Mutational analysis of an antibody Fv designed against a family 59 glycosyl hydrolase

The target was a family 59 glycosyl hydrolase from an uncultured bacterium, possibly a single domain of the enzyme. The site comprised strand residues including Ala23, Ser34, Ala75 and Asp79 to Arg83, loops spanning Glu30 to Val33 and Gly77 to Tyr78, and the helical residue Arg40.

Target sequence: MNEDFVVEATLECKRDLQGGVFAINLIDQEGRVSVAASTRSCKGEGIFAKGTHRIRFNIGNTLPYGSFHINIAVAEGYDLVLRQENVYNFGIKKDKEYNQVLMHPHIDVSVL

Starting Fv: VH: QVQLVQSGAELKKPGSSVKVSCKASGYTFAFSIMNWVKQAPGQGLEWIGRIDSQNGNTHYNQDFKDKATLTVDKSTNTAYMELSSLRSEDTAVYYCAREFLGFFADWGQGTLVTVSS VL: DIQMTQSPSTLSASVGDRVTITCKASENIYNNLSWYQQKPGKAPKLLIYGASSLHTGVPSRFSGSGSGTDFTLTISSLQPDDFATYYCGQDYSLSRTFGQGTKVEVK

Folding the sequences together gives this model.
Amino acid sequence: MNEDFVVEATLECKRDLQGGVFAINLIDQEGRVSVAASTRSCKGEGIFAKGTHRIRFNIGNTLPYGSFHINIAVAEGYDLVLRQENVYNFGIKKDKEYNQVLMHPHIDVSVL
Amino acid sequence: QVQLVQSGAELKKPGSSVKVSCKASGYTFAFSIMNWVKQAPGQGLEWIGRIDSQNGNTHYNQDFKDKATLTVDKSTNTAYMELSSLRSEDTAVYYCAREFLGFFADWGQGTLVTVSS
Amino acid sequence: DIQMTQSPSTLSASVGDRVTITCKASENIYNNLSWYQQKPGKAPKLLIYGASSLHTGVPSRFSGSGSGTDFTLTISSLQPDDFATYYCGQDYSLSRTFGQGTKVEVK
């Protein structure tokens, strides 16, 4: 009985982002990308209008044990408008099969 | 629309050096990472290294750390790769590639560097 | 470094054929896998990222699947424009590596 690892973010947009994408990478100690996840906002319906957005990534429970950090990016289509590394750090303990560290990382991001 | 326009073909003698340019447009160069890739005649793709335009930080393929030097000029939105001590095995097409969220979304047209006696 | 092994190295096919190309990573790379198409004298062109996500402008006859170590690129009905060399590339490690390529040529 394991609970999913979830990353939450609050994205404040100071303007409408056309074709906006919010992305996260979970990076291990060796700089490898254990998770790459992004919003599926490319439908073009003003998904990141000016204002505040709550974004939730359900990563599941497949992360290996070890230390990780989170990198984030925000884009309009294929043009980055923000990229920040190491905005959160966490670990997954390898000796606790049934004891999930229920991690609800919360990241606050503002885009001008 | 993203464009990566590379400098023209070069014919060089062994022992010399060459500097290949990659002029970028259509995206925010300063937030981006530029990668360089080698393709020897009739061969596959080999990653050389990357440079982060935000801070100038580089990472190199171990095989190229003494061969290639990557730089950027943010005032002209141009990435550069210099190859030193050229040898015949350096003959190849060299590509710049814009990294977007980890994958190489856009590629320059390639620069043929030929090294011959 | 993570080794990427493509199969087959060369594939002869006719227009309308279903084409399948495989890529195997030497270790778990999760879904950090991209597919590129290259025609003679041209730069590579991104087809698929994240193992299965179609890049903008790529025809829907292209699809990608797999995770972990085993990945597949499928062309559901080969078109004349699809005769090219295909490369997989892993985006998992900073030290990027590519498969050796699969040439799809006219039967």

Residues were numbered sequentially along each chain, not by an antibody convention, and binder residues are labelled heavy or light. All structures and binding effects came from computation rather than measurement. Each mutant was built on and compared with the best design so far, termed the template.

1. The heavy L101S and light Y30W changes were predicted to hurt binding severely. Heavy Leu101, in CDR-H3, had rested against target Ala23, while light Tyr30, in CDR-L1, had grazed target Val33, Ser34 and Pro64. The mutant could not be placed reliably on the target, so the loss of a hydrophobic contact could not be distinguished from poor accommodation of the larger ring.

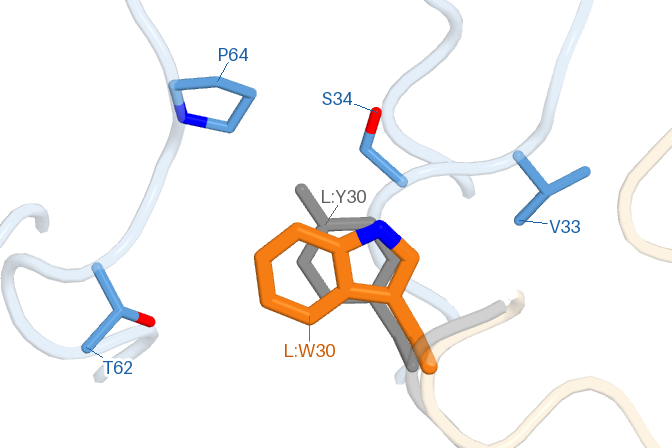
Light Y30W near target Val33, Ser34 and Pro64, with the old side chain in gray, the new one in orange and target residues in blue. In every panel, a dashed line is a polar contact in that particular model; the discussion ignores those that don't recur across predictions.

2. With heavy F31M and light L94R, the binder was predicted to bind more tightly. In CDR-H1, heavy Phe31 had contacted target Leu80 and Val81. The flexible methionine lay along Leu80, Leu82 and Arg83 instead and kept the backbone hydrogen bond to Arg83, which also gained a bond with heavy Gln54. Light Arg94, in CDR-L3, only brushed target Glu30 and Gly31, although its charge may have suited the glutamate. Neither mutation could be credited alone, and both entered the template.

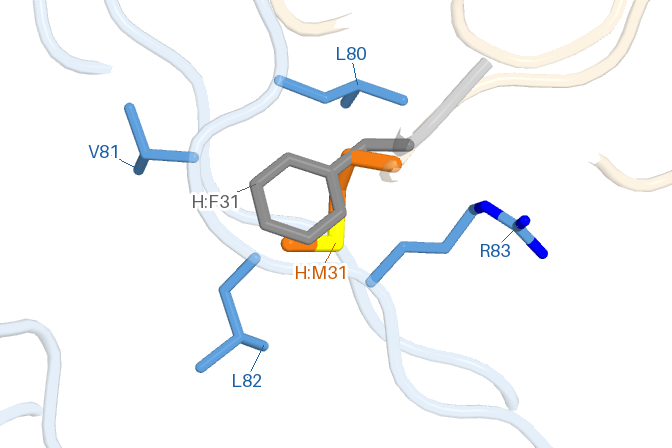
Heavy F31M beside target Leu80, Val81, Leu82 and Arg83.

3. When introduced into this template, heavy S32P and Q54T greatly impaired predicted binding. Heavy Ser32 had sat loosely beside target Leu80 and Arg83, and heavy Gln54, in CDR-H2, had hydrogen-bonded to Arg83. No dependable complex emerged. Proline may have distorted CDR-H1, and threonine may have been too short to reach the arginine.

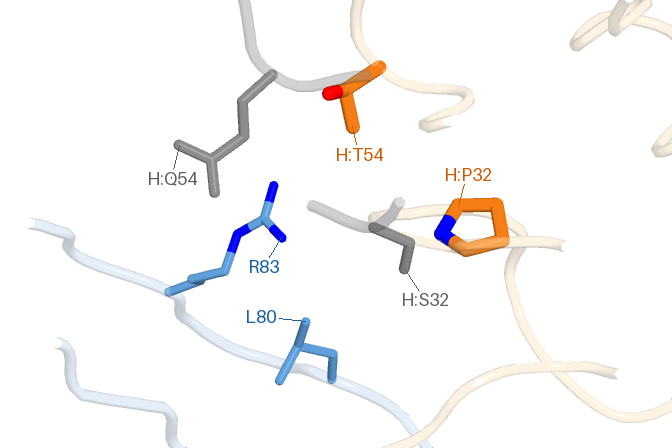
Heavy Q54T and S32P near target Leu80 and Arg83.

4. The heavy I33L and light Y92F variant bound about as well as the template in the model. Heavy Leu33 made weaker contact with target Arg83 than isoleucine had. Light Phe92 preserved the packing against target Arg32 and Val33 and the main-chain hydrogen bond with Val33, suggesting that the tyrosine hydroxyl was dispensable. The template was retained.

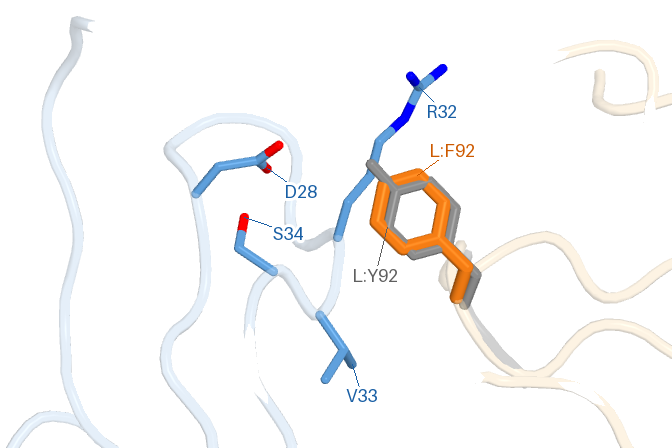
Light Y92F beside target Arg32, Val33 and Ser34.

5. The heavy M31L and F100Y changes were predicted to help. Heavy Leu31 contacted target Leu80 and Val81, as the original phenylalanine had, and kept the backbone bond to Arg83. In CDR-H3, heavy Tyr100 retained the ring contacts with target Ala75, Tyr78 and Leu80 and added hydrogen bonds to Arg40 and the Gly77 backbone. A hydroxyl reaching polar groups at the edge of a hydrophobic patch plausibly contributed, although its effect was not isolated. Heavy Gln54 lost its bond to target Arg83, and heavy Phe103 its contact with target Tyr78. This mutant became the template.

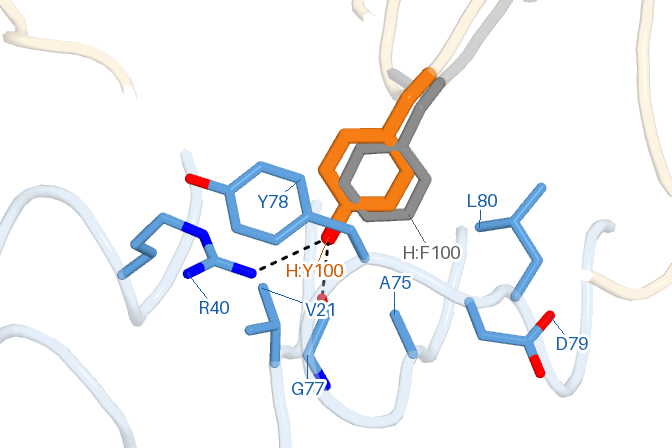
Heavy F100Y among target Arg40, Ala75, Gly77, Tyr78 and Leu80.

6. With heavy S32V and I33E, the binder was predicted to bind less tightly. Heavy Val32 made firmer contact with target Leu80 than serine had, and heavy Gln54 regained its bond to target Arg83. However, heavy Glu33 gave up the isoleucine's packing against Arg83 and placed a negative charge near target Glu85. With heavy Asp52 already close to that glutamate, repulsion probably outweighed the gains.

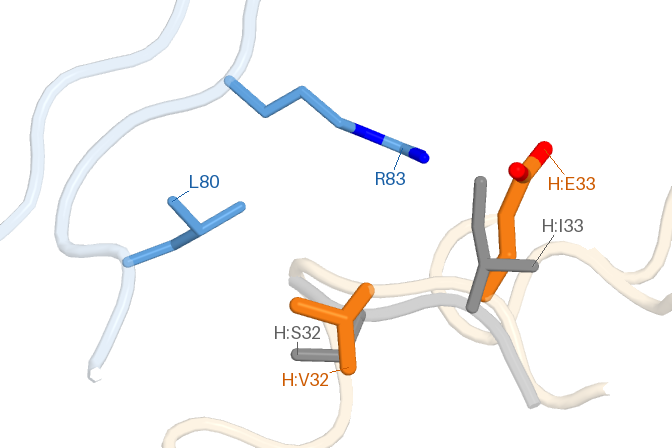
Heavy S32V and I33E near target Leu80 and Arg83.

7. Introducing heavy L31S and Y100N sharply impaired computed binding. Small polar residues replaced the leucine and tyrosine that had both contacted target Leu80, and no trustworthy binding mode was obtained. The loss of hydrophobic surface around Leu80 was a likely cause, along with the loss of the tyrosine's hydrogen bonds.

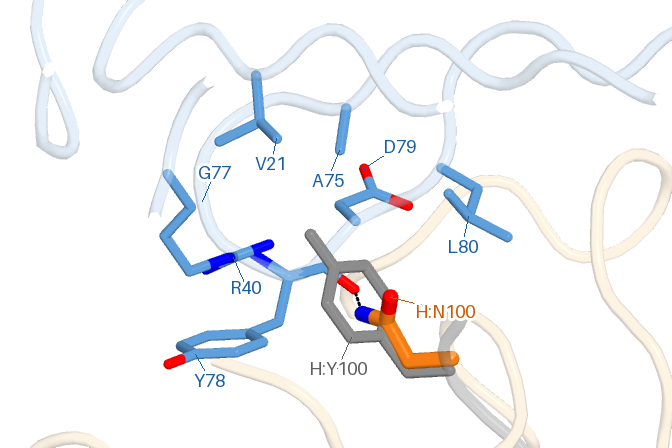
Heavy Y100N with target Arg40, Ala75, Gly77, Tyr78 and Leu80.

8. The heavy R98Y and light D91G variant bound worse in the model. Heavy Tyr98, in CDR-H3, kept the arginine's hydrogen bond to the target Tyr78 backbone, and light residue 91, in CDR-L3, remained in marginal contact with target Val33. Elsewhere, heavy Gln54 and Phe103 gained packing against target Arg83 and Tyr78, respectively, but light Tyr30 lost its contact with target Ser34 and light Thr56 its bond to target Tyr78. The local contacts did not explain the decline, which may have reflected a shift of the light chain.

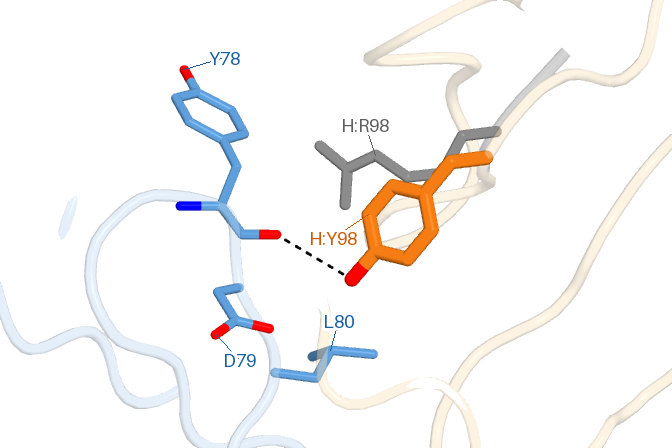
Heavy R98Y beside target Tyr78, Asp79 and Leu80.

9. The heavy Y100L and light Y30T changes were predicted to hurt. Heavy Leu100 still touched target Tyr78 and Leu80, but lost the Ala75 contact and the hydrogen bonds to Arg40 and Gly77. Light Thr30 only skimmed target Ser34, against which the tyrosine had rested. Both smaller side chains thus gave up contacts, and either could have contributed.

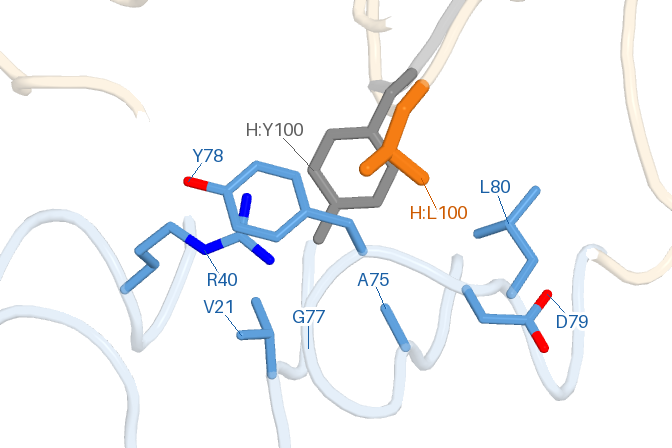
Heavy Y100L among target Arg40, Ala75, Gly77, Tyr78 and Leu80.

10. With heavy S32H and D52E, the binder was predicted to bind about as tightly as before. Unlike serine, heavy His32 lay firmly against target Asp79 and Leu80 and hydrogen-bonded to the Leu80 backbone. Heavy Leu101 and Phe103 gained contacts with target Leu80 and Tyr78, respectively. In CDR-H2, heavy Glu52 kept both the aspartate's salt bridge with target Arg83 and its unfavorable proximity to Glu85. The added contacts brought no evident net benefit, possibly because the longer acid carried a cost, and neither mutation was carried forward.

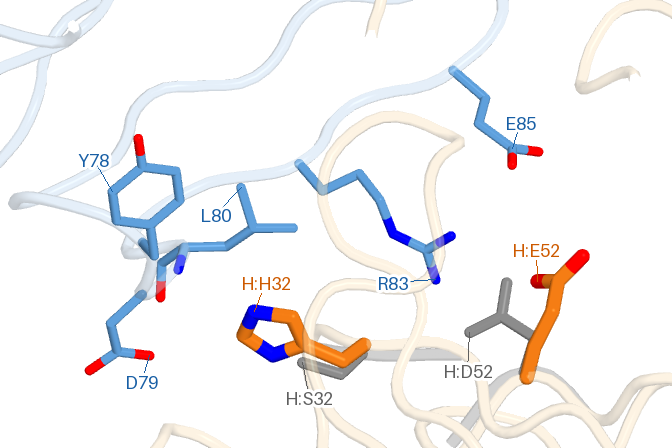
Heavy S32H and D52E near target Asp79, Leu80, Arg83 and Glu85.

11. When introduced together, heavy Y100L and light Y49W impaired predicted binding. Light Trp49, a framework residue, pressed against target Arg40, which the tyrosine had only grazed. Heavy Leu100 again lost the Ala75 contact and the bonds to Arg40 and Gly77 on the target. The same outcome with a different partner mutation in mutant 9 pointed to Y100L as the likely shared cause.

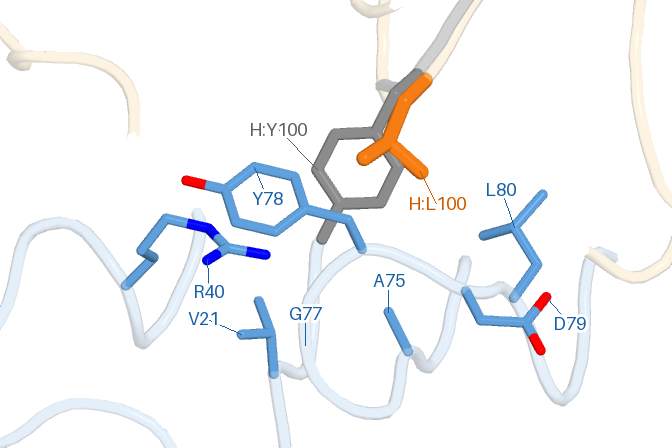
Heavy Y100L with target Arg40, Ala75, Gly77, Tyr78 and Leu80.

12. The heavy Y100V and light D91Y variant bound far worse in the model. Heavy Val100 reached only target Tyr78, giving up even Leu80, while light Tyr91 remained peripheral to target Val33. Heavy Phe103 gained contact with target Tyr78, but the light Tyr30 contact and light Thr56 hydrogen bond were lost, as in mutant 8, which had also replaced light Asp91. Valine appeared too short to fill the tyrosine's place, and the aspartate may have helped position the light chain.

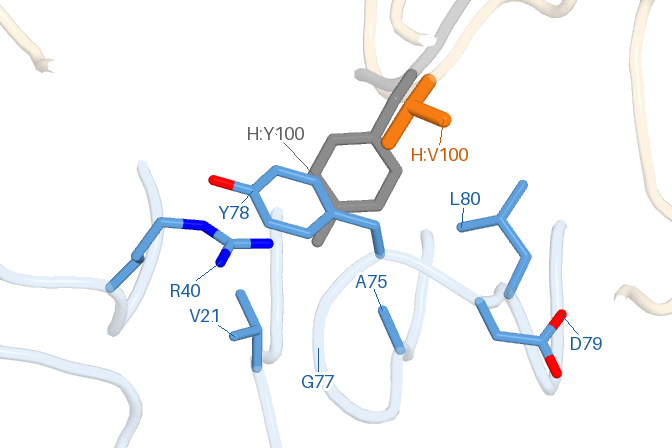
Heavy Y100V among target Arg40, Ala75, Gly77, Tyr78 and Leu80.

13. The heavy T28A and light Y30Q changes were predicted to weaken binding. In CDR-H1, heavy Ala28 kept its backbone bond to target Asp79 but lacked the hydroxyl with which threonine had bonded to Asp79 and the Leu80 backbone. Light Gln30 traded packing against target Ser34 for a bond to its backbone, and heavy Gln54 gained a bond to the target Arg83 backbone. Light Asn32, however, lost its hold on target Val33. The new bonds apparently did not offset the losses on both chains.

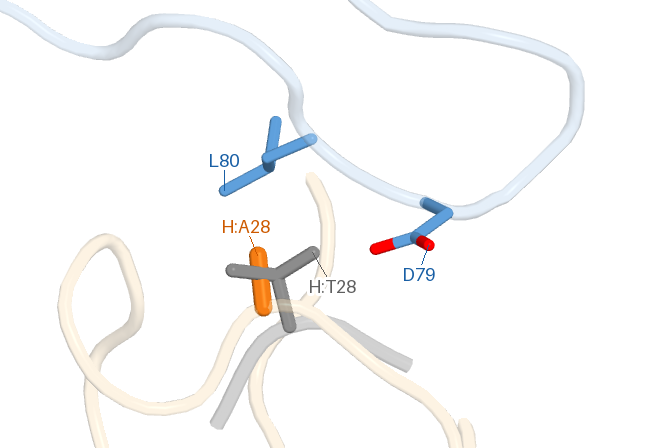
Heavy T28A beside target Asp79 and Leu80.

14. With light N32S and T56N, the binder was expected to bind less tightly. In CDR-L1, light Asn32 had lain against target Val33 and hydrogen-bonded to its backbone, whereas the shorter serine scarcely reached it. In CDR-L2, light Asn56 still touched target Tyr78 but lacked the threonine's hydrogen bond. Light Tyr30 also lost its contact with target Ser34. Both replacements were polar, so side-chain length and geometry seemed to matter more than polarity alone.

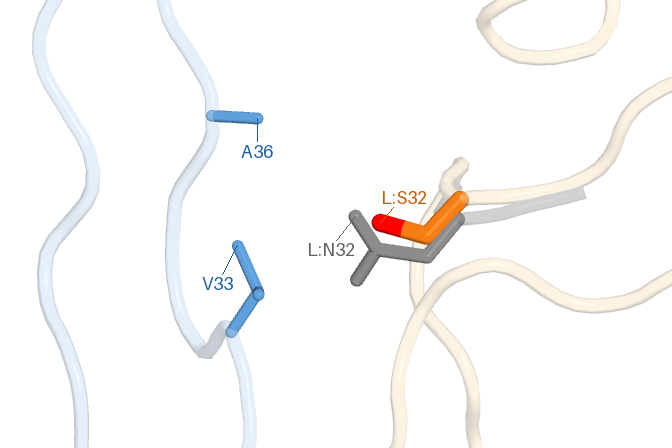
Light N32S near target Val33 and Ala36.

15. Introducing heavy S32H and A105V improved predicted binding. Heavy His32 again lay against target Asp79 and Leu80 and bonded to the Leu80 backbone, which heavy Thr28 no longer did. In CDR-H3, heavy Val105 reached target Tyr78, whereas alanine had made no consistent contact, and light His55 gained a hydrogen bond to the same tyrosine. Comparison with mutant 10 suggested that valine added useful packing, that D52E had masked a benefit of histidine, or both. This mutant became the template.

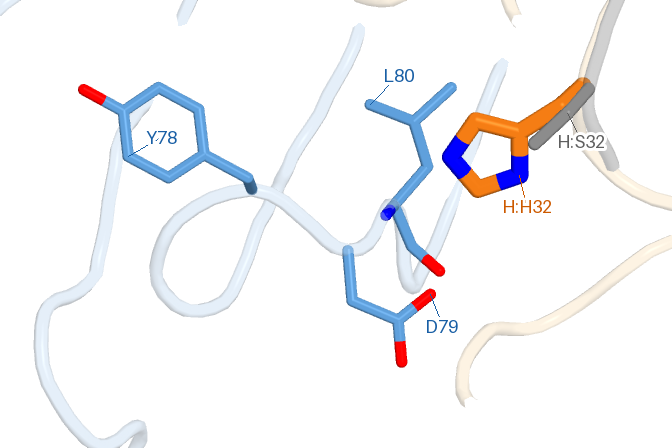
Heavy S32H beside target Tyr78, Asp79 and Leu80.

Mutant 15 was the best design overall, with a confidently modelled interface and far better predicted binding than the starting Fv. It differed from the start by heavy F31L, S32H, F100Y and A105V and light L94R.

Final Fv: VH: QVQLVQSGAELKKPGSSVKVSCKASGYTFALHIMNWVKQAPGQGLEWIGRIDSQNGNTHYNQDFKDKATLTVDKSTNTAYMELSSLRSEDTAVYYCAREYLGFFVDWGQGTLVTVSS VL: DIQMTQSPSTLSASVGDRVTITCKASENIYNNLSWYQQKPGKAPKLLIYGASSLHTGVPSRFSGSGSGTDFTLTISSLQPDDFATYYCGQDYSRSRTFGQGTKVEVK

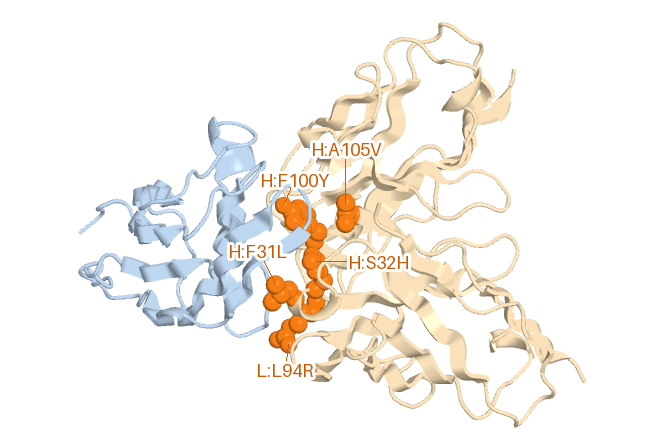
The final complex, with the target in pale blue, the binder in pale orange and side chains that differ from the start as orange spheres.

Overall, the predictions favored a binder that enclosed target Tyr78 and Leu80. The preferred residue at heavy 100 was tyrosine, whose ring covered this patch while its hydroxyl reached target Arg40 and Gly77. The best design surrounded it with hydrophobic side chains at heavy 31, 101 and 105 and histidine at heavy 32, with heavy Arg98 and light His55 and Thr56 bonding to target Tyr78. Target Asp79 was matched by a hydroxyl at heavy 28, and target Arg83 by an aliphatic residue at heavy 33 and an acid at heavy 52. At the target Arg32 to Ser34 segment, the favored arrangement had a salt bridge from light Glu27, tyrosine at light 30, asparagine at light 32 and either tyrosine or phenylalanine at light 92.

Because mutations were tested in pairs, individual preferences remained inferences. The predictions argued against smaller, nonaromatic residues at heavy 100, small polar residues at heavy 31 or 101, proline at heavy 32, additional negative charge near target Glu85, replacement of light Asp91, and removal of the side-chain hydrogen bonds at heavy 28 and light 32 and 56.